# Minibinder design against a *Ktedonobacter* sp. ribonuclease

Target ribonuclease: MQSPPVASTSKQLAQARIVLGVAGKDDYFGPLVISALYVDAWAEAQFSMLELHDMALLSDDLMLAKSEKIKAICAHALVIIGPTNYNKAYETTHSQESMLAWGNVRAIVNILDKATCNIVVAHQPGDVSIVETALAKKGRQVMLKQETDTRMDIALTAATVLAQAEYVQCLDQLAQRIGQSLPKEVSDEMMIKVGREIVVRGGKNALAEVAKLHFEVTKAILQIEGSNA

Starting binder: RRRRLSDDDNFQLFVKKDDDDDDEVAVVLFVDDEDGNFDIIAAGKATKKKDGNITEYYLPSDTGKSIITITVTETDDGIEIEVEE

Backbone model:
Amino acid sequence: MQSPPVASTSKQLAQARIVLGVAGKDDYFGPLVISALYVDAWAEAQFSMLELHDMALLSDDLMLAKSEKIKAICAHALVIIGPTNYNKAYETTHSQESMLAWGNVRAIVNILDKATCNIVVAHQPGDVSIVETALAKKGRQVMLKQETDTRMDIALTAATVLAQAEYVQCLDQLAQRIGQSLPKEVSDEMMIKVGREIVVRGGKNALAEVAKLHFEVTKAILQIEGSNA
Amino acid sequence: RRRRLSDDDNFQLFVKKDDDDDDEVAVVLFVDDEDGNFDIIAAGKATKKKDGNITEYYLPSDTGKSIITITVTETDDGIEIEVEE
Repeated sequence: MQSPPVASTSKQLAQARIVLGVAGKDDYFGPLVISALYVDAWAEAQFSMLELHDMALLSDDLMLAKSEKIKAICAHALVIIGPTNYNKAYETTHSQESMLAWGNVRAIVNILDKATCNIVVAHQPGDVSIVETALAKKGRQVMLKQETDTRMDIALTAATVLAQAEYVQCLDQLAQRIGQSLPKEVSDEMMIKVGREIVVRGGKNALAEVAKLHFEVTKAILQIEGSNA
Repeated sequence: RRRRLSDDDNFQLFVKKDDDDDDEVAVVLFVDDEDGNFDIIAAGKATKKKDGNITEYYLPSDTGKSIITITVTETDDGIEIEVEE
């Protein structure tokens, strides 16, 4: 019965957890991004000094800068499901919850390859049975806890910042590839306008390379194009 | 074309059973790189055949003109996956 008997070390290990973040889940354009952080008491203290509490007020540039600091603080993983692969998976399963679960499994495993941990905390864990089953098959059982209020755990906010920063970078890369801005957090009317411009230039295939086609706005984009032909 | 994956490759095979058919499953095979990108190299509804430590999944290609075979071999050292079209 001999774990190391250093009280502060034991308490830090008892508090250690993997924390999951998600970005892009509700965004029409861009990827689905999942993040994971390995968080102990030291990392938590570092996050408290990063002024993450007003995430909604962070500009994209400031979010990217804080994301780099978060990566320097602790072991992390990012999983990016770009729109082309997102659409292939959705056509097969018809389930975004399955994709969240798959990405979460990948991110957790990436951390577990670097660190020992049996607790995972997530705001948006996806289909929990998929995560637990996949990890059990790999001999990597964890206790998965859902936290409904990300403000209760600064590490959840840090994971969200990391995922969102990556989402923004990926969205910019897609926009550069197609030669056109891809908006986020805009009205349906603006999304439809941009989507129609993409379809005029390259058809539904071009839209599929930058957008999550199962969203209802796709019907408005394509129906308007087809209703006048 | 044939592609072989081992435990050293970052891959995930997800299989979802149809509630009514044990031999027909939805399959998605991901391969990822160290940059965190997921590539799907096979996806669709597949026919499953299992013989001992070997499981085969047969599914149509994206074009529907050929068959993708995913062969999963369980060994003492882990899992080997071969994808052939």

All structures, and all verdicts on whether a mutation strengthened, weakened or maintained binding, came from computation rather than measurement.

## The binder's second and fourth strands

Step 1 made N10Q+F38D in the starting binder, and predicted affinity was far lower. Binder Phe38, on the fourth strand, had lain against target Val79, Ile81 and Arg106, while loop residue Asn10 only grazed Arg106. The variant had no reliable modelled pose. A charge on that largely nonpolar patch was the likelier cause, though the mutations were not separated.

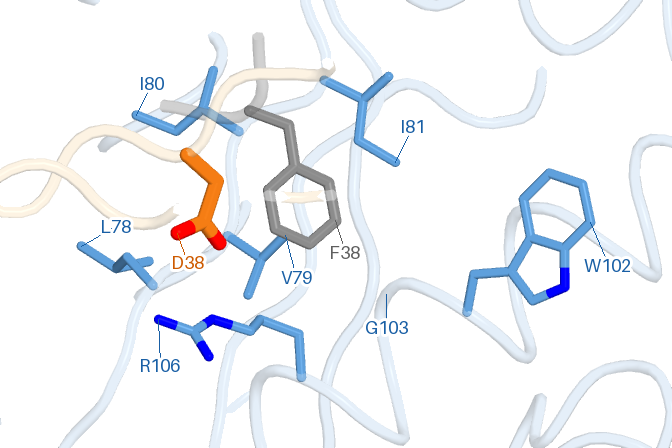
F38D near target Val79, Ile81 and Arg106, with the old side chain gray, the new one orange and target residues blue. Only one of the repeated predictions is pictured each time, with dashes for its possible hydrogen bonds; some don't hold up in repeat predictions, and the text doesn't count them.

In step 2, F14L+D39E was expected to hurt badly. Binder Phe14, on the second strand, had rested on target Trp102 and Ile130, whereas Asp39 hardly reached target Asn85. No dependable complex emerged. Leucine may have covered less of the hydrophobic surface than the ring, but Glu39 could have contributed.

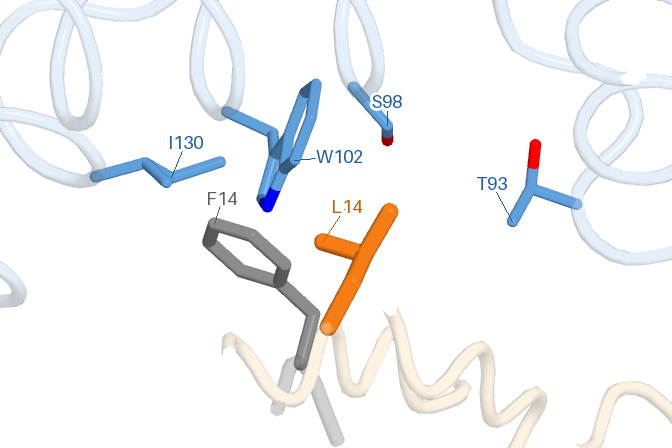
F14L beside target Trp102 and Ile130.

Step 3, F38R alone, was expected to reduce affinity sharply. The binder could no longer be placed with confidence. Arginine probably suited neither the hydrocarbon side chains of target Val79 and Ile81 nor the positive charge of nearby Arg106.

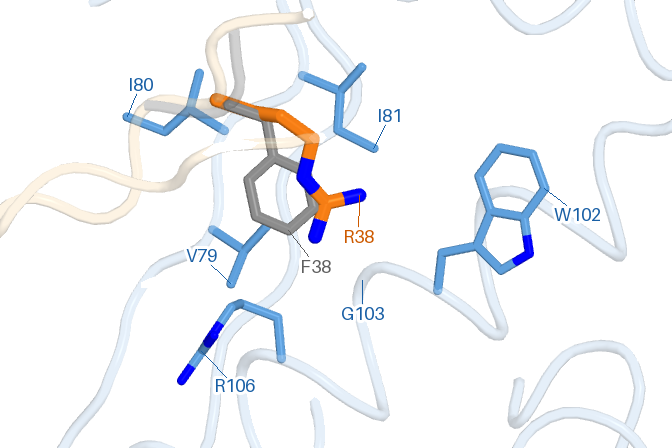
F38R, laid onto the earlier design's pose, near target Val79, Ile81 and Arg106.

With K16E+F38L in step 4, predicted affinity was higher, and this design became the parent. Binder Leu38 gave up the contact with target Arg106 but kept those with Val79 and Ile81, along with its backbone hydrogen bonds to Ile80 and Asn85. In a binder loop, Lys16 had brushed target Thr93, and Glu16 instead hydrogen-bonded to Ser98. Binder Phe14 also reached target Ala134, and the backbones of binder Phe11 and Ile40 bonded to target Arg106 and Asn85, respectively.

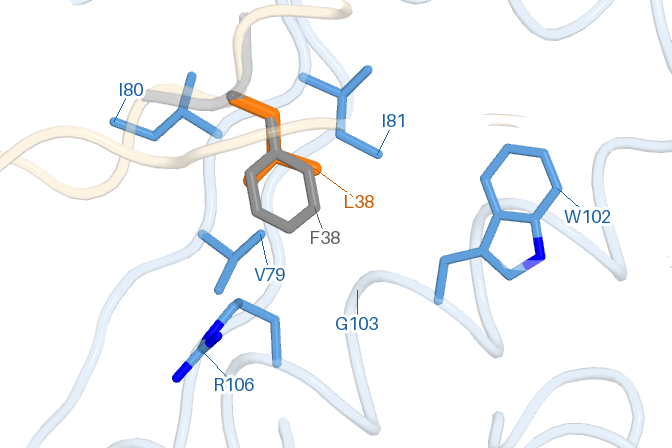
F38L among target Val79, Ile80, Ile81 and Arg106.

Step 5 applied L38F, which was expected to hurt severely. The restored ring touched target Val79 and Arg106 but not Ile81, and binder Phe14 lost target Ala134. Since Glu16 remained, this tied the preceding gain to Leu38. A smaller, branched side chain apparently fitted better beside the target's strand.

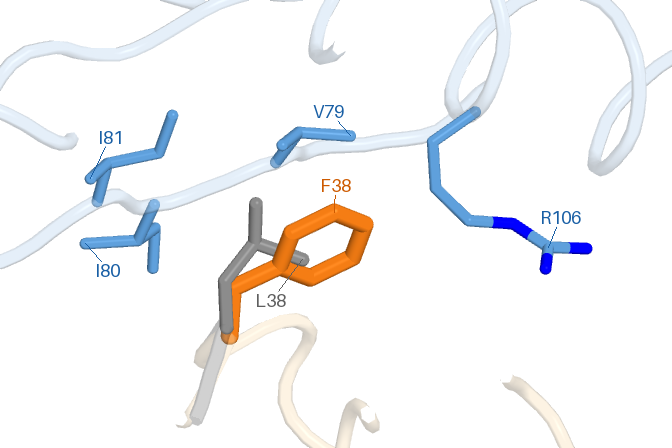
L38F next to target Val79, Ile81 and Arg106.

Predicted affinity was much lower for Q12I+L38H in step 6. Binder Gln12, on the second strand, had leaned on target Arg106, and Leu38 on Val79 and Ile81. The variant gave no trustworthy pose. Either a nonpolar residue beside the arginine or a polar ring on the hydrophobic patch could have been responsible.

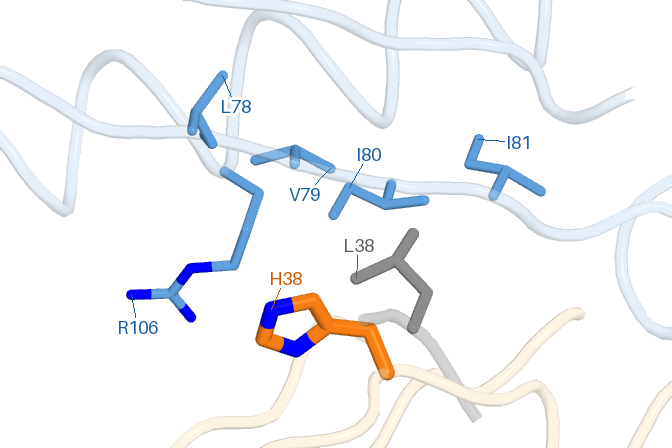
L38H, laid onto the earlier design's pose, by target Val79, Ile80 and Ile81.

## The binder's loops and the flank near target Thr92

T63D, in step 7, left predicted affinity essentially unchanged, and the parent was kept. This binder loop position made no lasting target contact as either threonine or aspartate, which probably explained its tolerance of a charge. A new contact between binder Glu16 and target Ile130 brought no evident benefit.

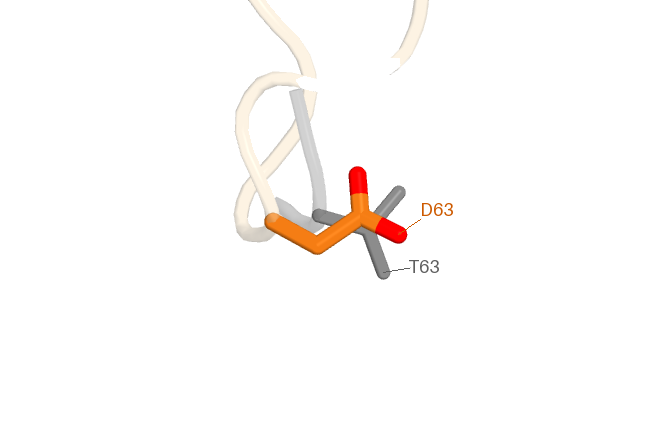
T63D, with no target residue close enough to be drawn.

Step 8 combined N10W+G44D and was expected to reduce affinity greatly. Binder Asn10 had only skimmed target Arg106, as had Gly44, on the fourth strand, at target Thr92. No credible pose remained. Both mutations added bulk, and Asp44 added charge, but the sparse earlier contacts did not reveal which mattered.

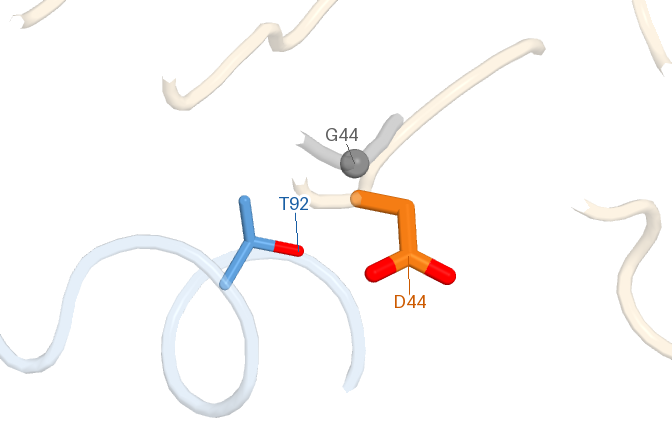
G44D beside target Thr92.

## Around target Arg106 and the helix bearing Ala89

In step 9, Q12D was expected to enhance affinity, and it was carried forward. Where binder Gln12 had simply rested against target Arg106, Asp12 formed salt bridges with both Arg106 and Lys138. Binder Asp32 also gained a hydrogen bond to target Asn110. A carboxylate appeared well matched to this pair of positive side chains.

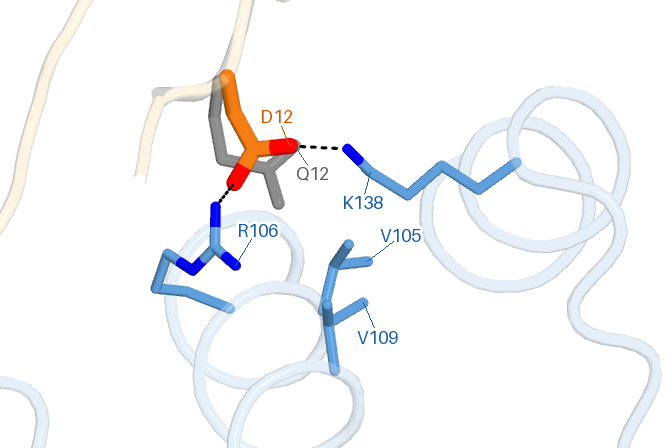
Q12D with target Arg106 and Lys138.

Step 10 introduced A43L, and predicted affinity was far lower. Binder Ala43, on the fourth strand, had scarcely met target Thr92, while leucine pressed against Lys88, Ala89 and Thr92. Binder Phe11 gained a backbone bond to target Lys138, but binder Val28 lost target Thr92, Phe30 lost Arg106, and Asp32 lost its salt bridge to Arg106. The added bulk may have levered the binder's sheet out of position.

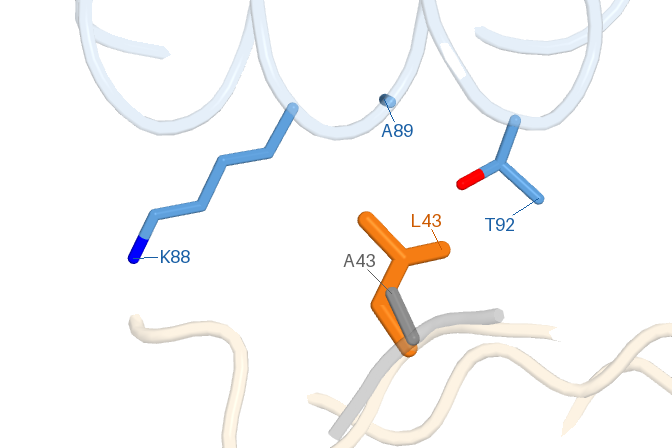
A43L against target Lys88, Ala89 and Thr92.

F11Y+F30W was expected to be roughly neutral in step 11 and was not adopted. Binder Phe11 had made only glancing contact with target Arg106 and Lys138, and Tyr11 bonded to both through its backbone. On the third strand, Phe30 had touched target Trp102 and Arg106; Trp30 kept Trp102 and spread onto Ile81, Asn85 and Ala89. Binder Asn37 settled on target Ile80, but Asp32 lost its salt bridge to Arg106, so gains and losses may have cancelled.

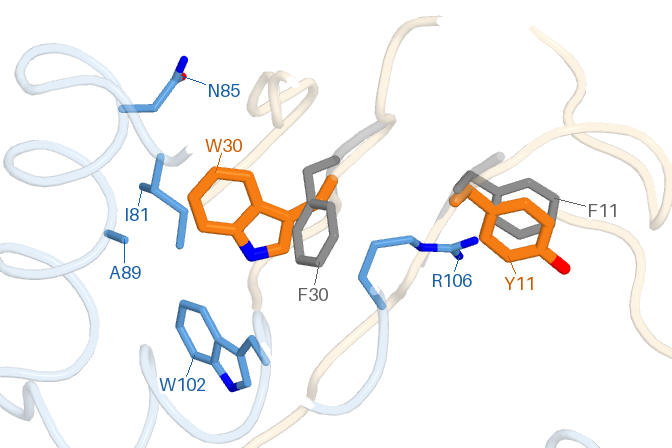
F11Y+F30W with target Ile81, Asn85, Ala89, Trp102 and Arg106.

Step 12, N37Y+L38F, was expected to hurt. Binder Tyr37 lay on target Ile80, which Asn37 had only brushed, and Asp39 gained a hydrogen bond to target Asn85. Phe38, however, exchanged target Ile81 for Val79 and Arg106 and lost the backbone bonds to Ile80 and Asn85. Binder Phe30 and Asp32 lost their hold on Arg106, and Asp32 also let go of Asn110. Given step 5, Phe38 was the main suspect.

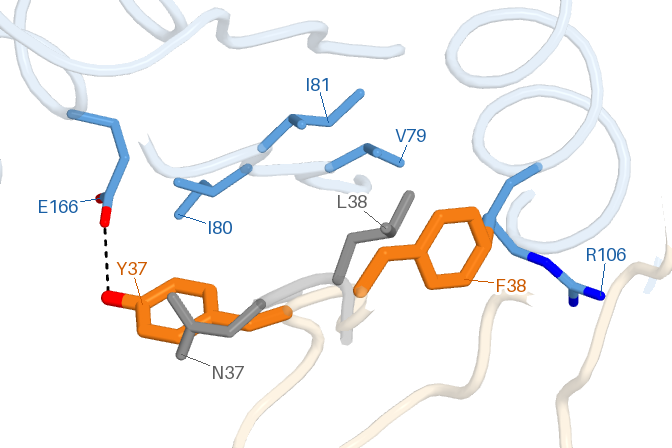
N37Y+L38F near target Val79, Ile80, Ile81 and Arg106.

For D12F+I40R in step 13, predicted affinity was drastically lower, and the pose was unresolved. Phe12 removed the binder's charge pairing with target Arg106 and Lys138. Binder Ile40 had nestled against target Asn85, Lys88 and Ala89, where arginine would bring a like charge close to the lysine. Either mutation might have been enough.

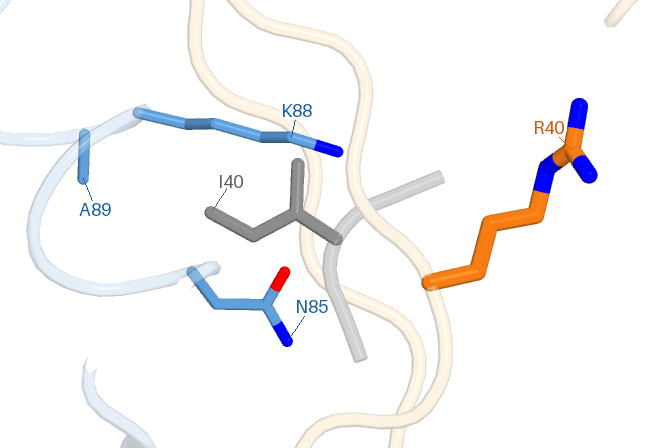
I40R by target Asn85, Lys88 and Ala89.

## Along the target strand from Leu78 to Ile81

Step 14, D32Q+N37W, was expected to help and supplied the new parent. On the binder's third strand, Gln32 gave up the aspartate's salt bridge but still lay against target Arg106, kept the hydrogen bond to Asn110 and added one to the backbone of Leu78. Unlike a carboxylate, its amide could donate hydrogen bonds as well as accept them. Binder Trp37 covered target Ile80, Gly82 and Cys170, well beyond the asparagine's reach. Binder Asn10 gained contact with target Arg106 as Phe30 lost it.

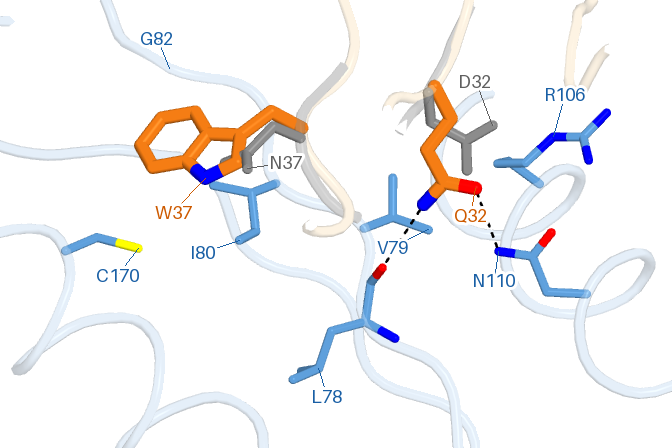
D32Q+N37W with target Leu78, Ile80, Gly82, Arg106, Asn110 and Cys170.

After W37N in step 15, predicted affinity was about the same, so the parent stayed. Binder Asn37 held on to target Ile80 but not Gly82 or Cys170. Binder Asn10 lost its packing on target Arg106, while Glu16 bonded to target Ser98. The tryptophan's extra coverage evidently counted for little, pointing to Gln32 as the source of the previous gain.

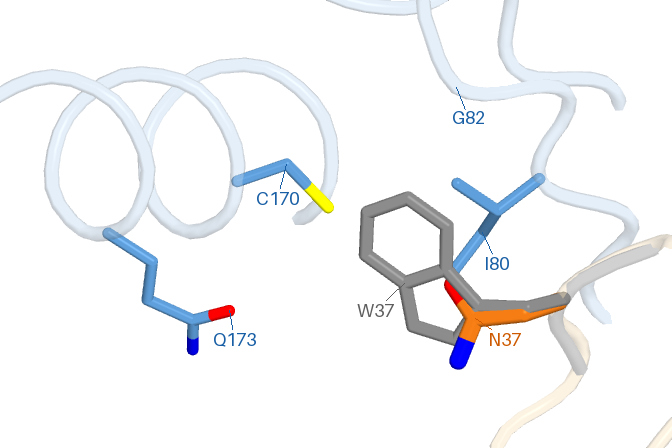
W37N near target Ile80, Gly82 and Cys170.

G36Q+W37N, in step 16, was expected to leave affinity much as it was and was not kept. Binder Gln36 preserved the glycine's backbone hydrogen bond with target Ile80 and added side-chain contact with Leu78 and Ile80. Asn37 barely reached Ile80, giving up the tryptophan's wider patch. Position 36 seemed to contribute mainly through its backbone.

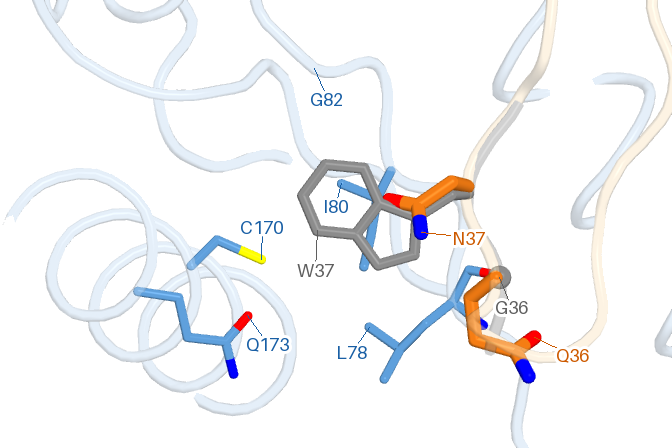
G36Q+W37N alongside target Leu78, Ile80, Gly82 and Cys170.

Step 17 paired F11M+G36Q, and predicted affinity was lower. Binder Gln36 again bonded to the backbone of target Ile80, and it also touched and hydrogen-bonded to Leu78. Met11 lacked the backbone bond that Phe11 had made to target Arg106. Binder Asn10 slipped off Arg106 and Phe14 off Ala134, although Glu16 met target Thr93. Met11 was the likelier cause, but Gln36 had been tolerated only alongside Asn37, so this remained uncertain.

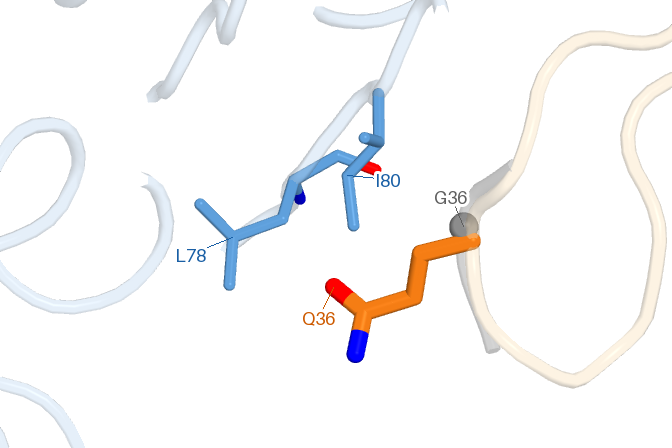
G36Q beside target Leu78 and Ile80.

In step 18, Q32W was expected to reduce affinity. Binder Trp32 lay on target Val79, Ile81 and Arg106 but forfeited the hydrogen bonds to Leu78 and Asn110. Binder Leu38 traded target Val79 for Asn85, Phe14 lost Val105 and Asn10 lost its packing on Arg106, while Glu16 bonded to Ser98. The indole probably intruded on the leucine's space while removing useful polar contacts.

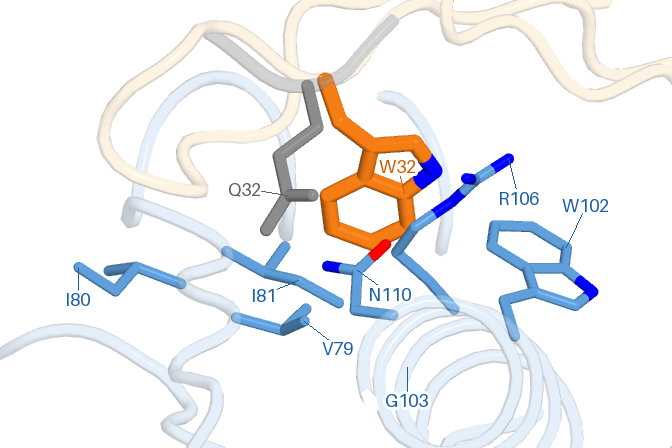
Q32W among target Val79, Ile81, Arg106 and Asn110.

## The whole interface

The best design came from step 14 and carried Q12D+K16E+D32Q+N37W+F38L. Its predicted affinity was far higher than that of the starting binder, and its interface was modelled with confidence.

Final binder: RRRRLSDDDNFDLFVEKDDDDDDEVAVVLFVQDEDGWLDIIAAGKATKKKDGNITEYYLPSDTGKSIITITVTETDDGIEIEVEE

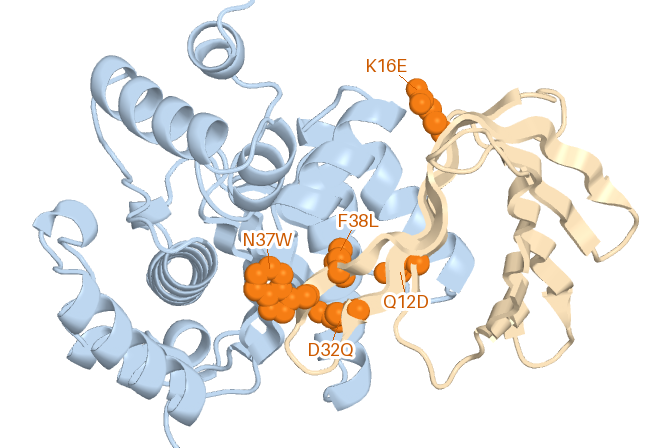
The final complex, with the target pale blue, the binder pale orange and side chains that differ from the start as orange spheres.

The predictions favored a binder whose fourth strand paired with target Ile80 through the backbones of positions 36 and 38. Leucine was preferred at 38, against target Val79 and Ile81. Around target Arg106, they favored aspartate at binder position 12, also reaching Lys138, and glutamine at 32, bonding to Leu78 and Asn110.

Hydrophobic support came from binder Phe14, Val28 and Phe30 around target Trp102, and from Ile40 against Asn85, Lys88 and Ala89. Binder Asp62 added a salt bridge to target Lys88. These residues were retained throughout, though none was tested alone. Binder positions 37 and 63 appeared tolerant.

The predictions argued against charge or a return to phenylalanine at binder position 38, tryptophan at 32 and added bulk at 43. Paired mutations also cast doubt on histidine at 38, nonpolar residues at 12, and replacing the aromatic rings at 11 and 14 with nonaromatic side chains. Extra contact was not expected to help when it displaced the interactions around it.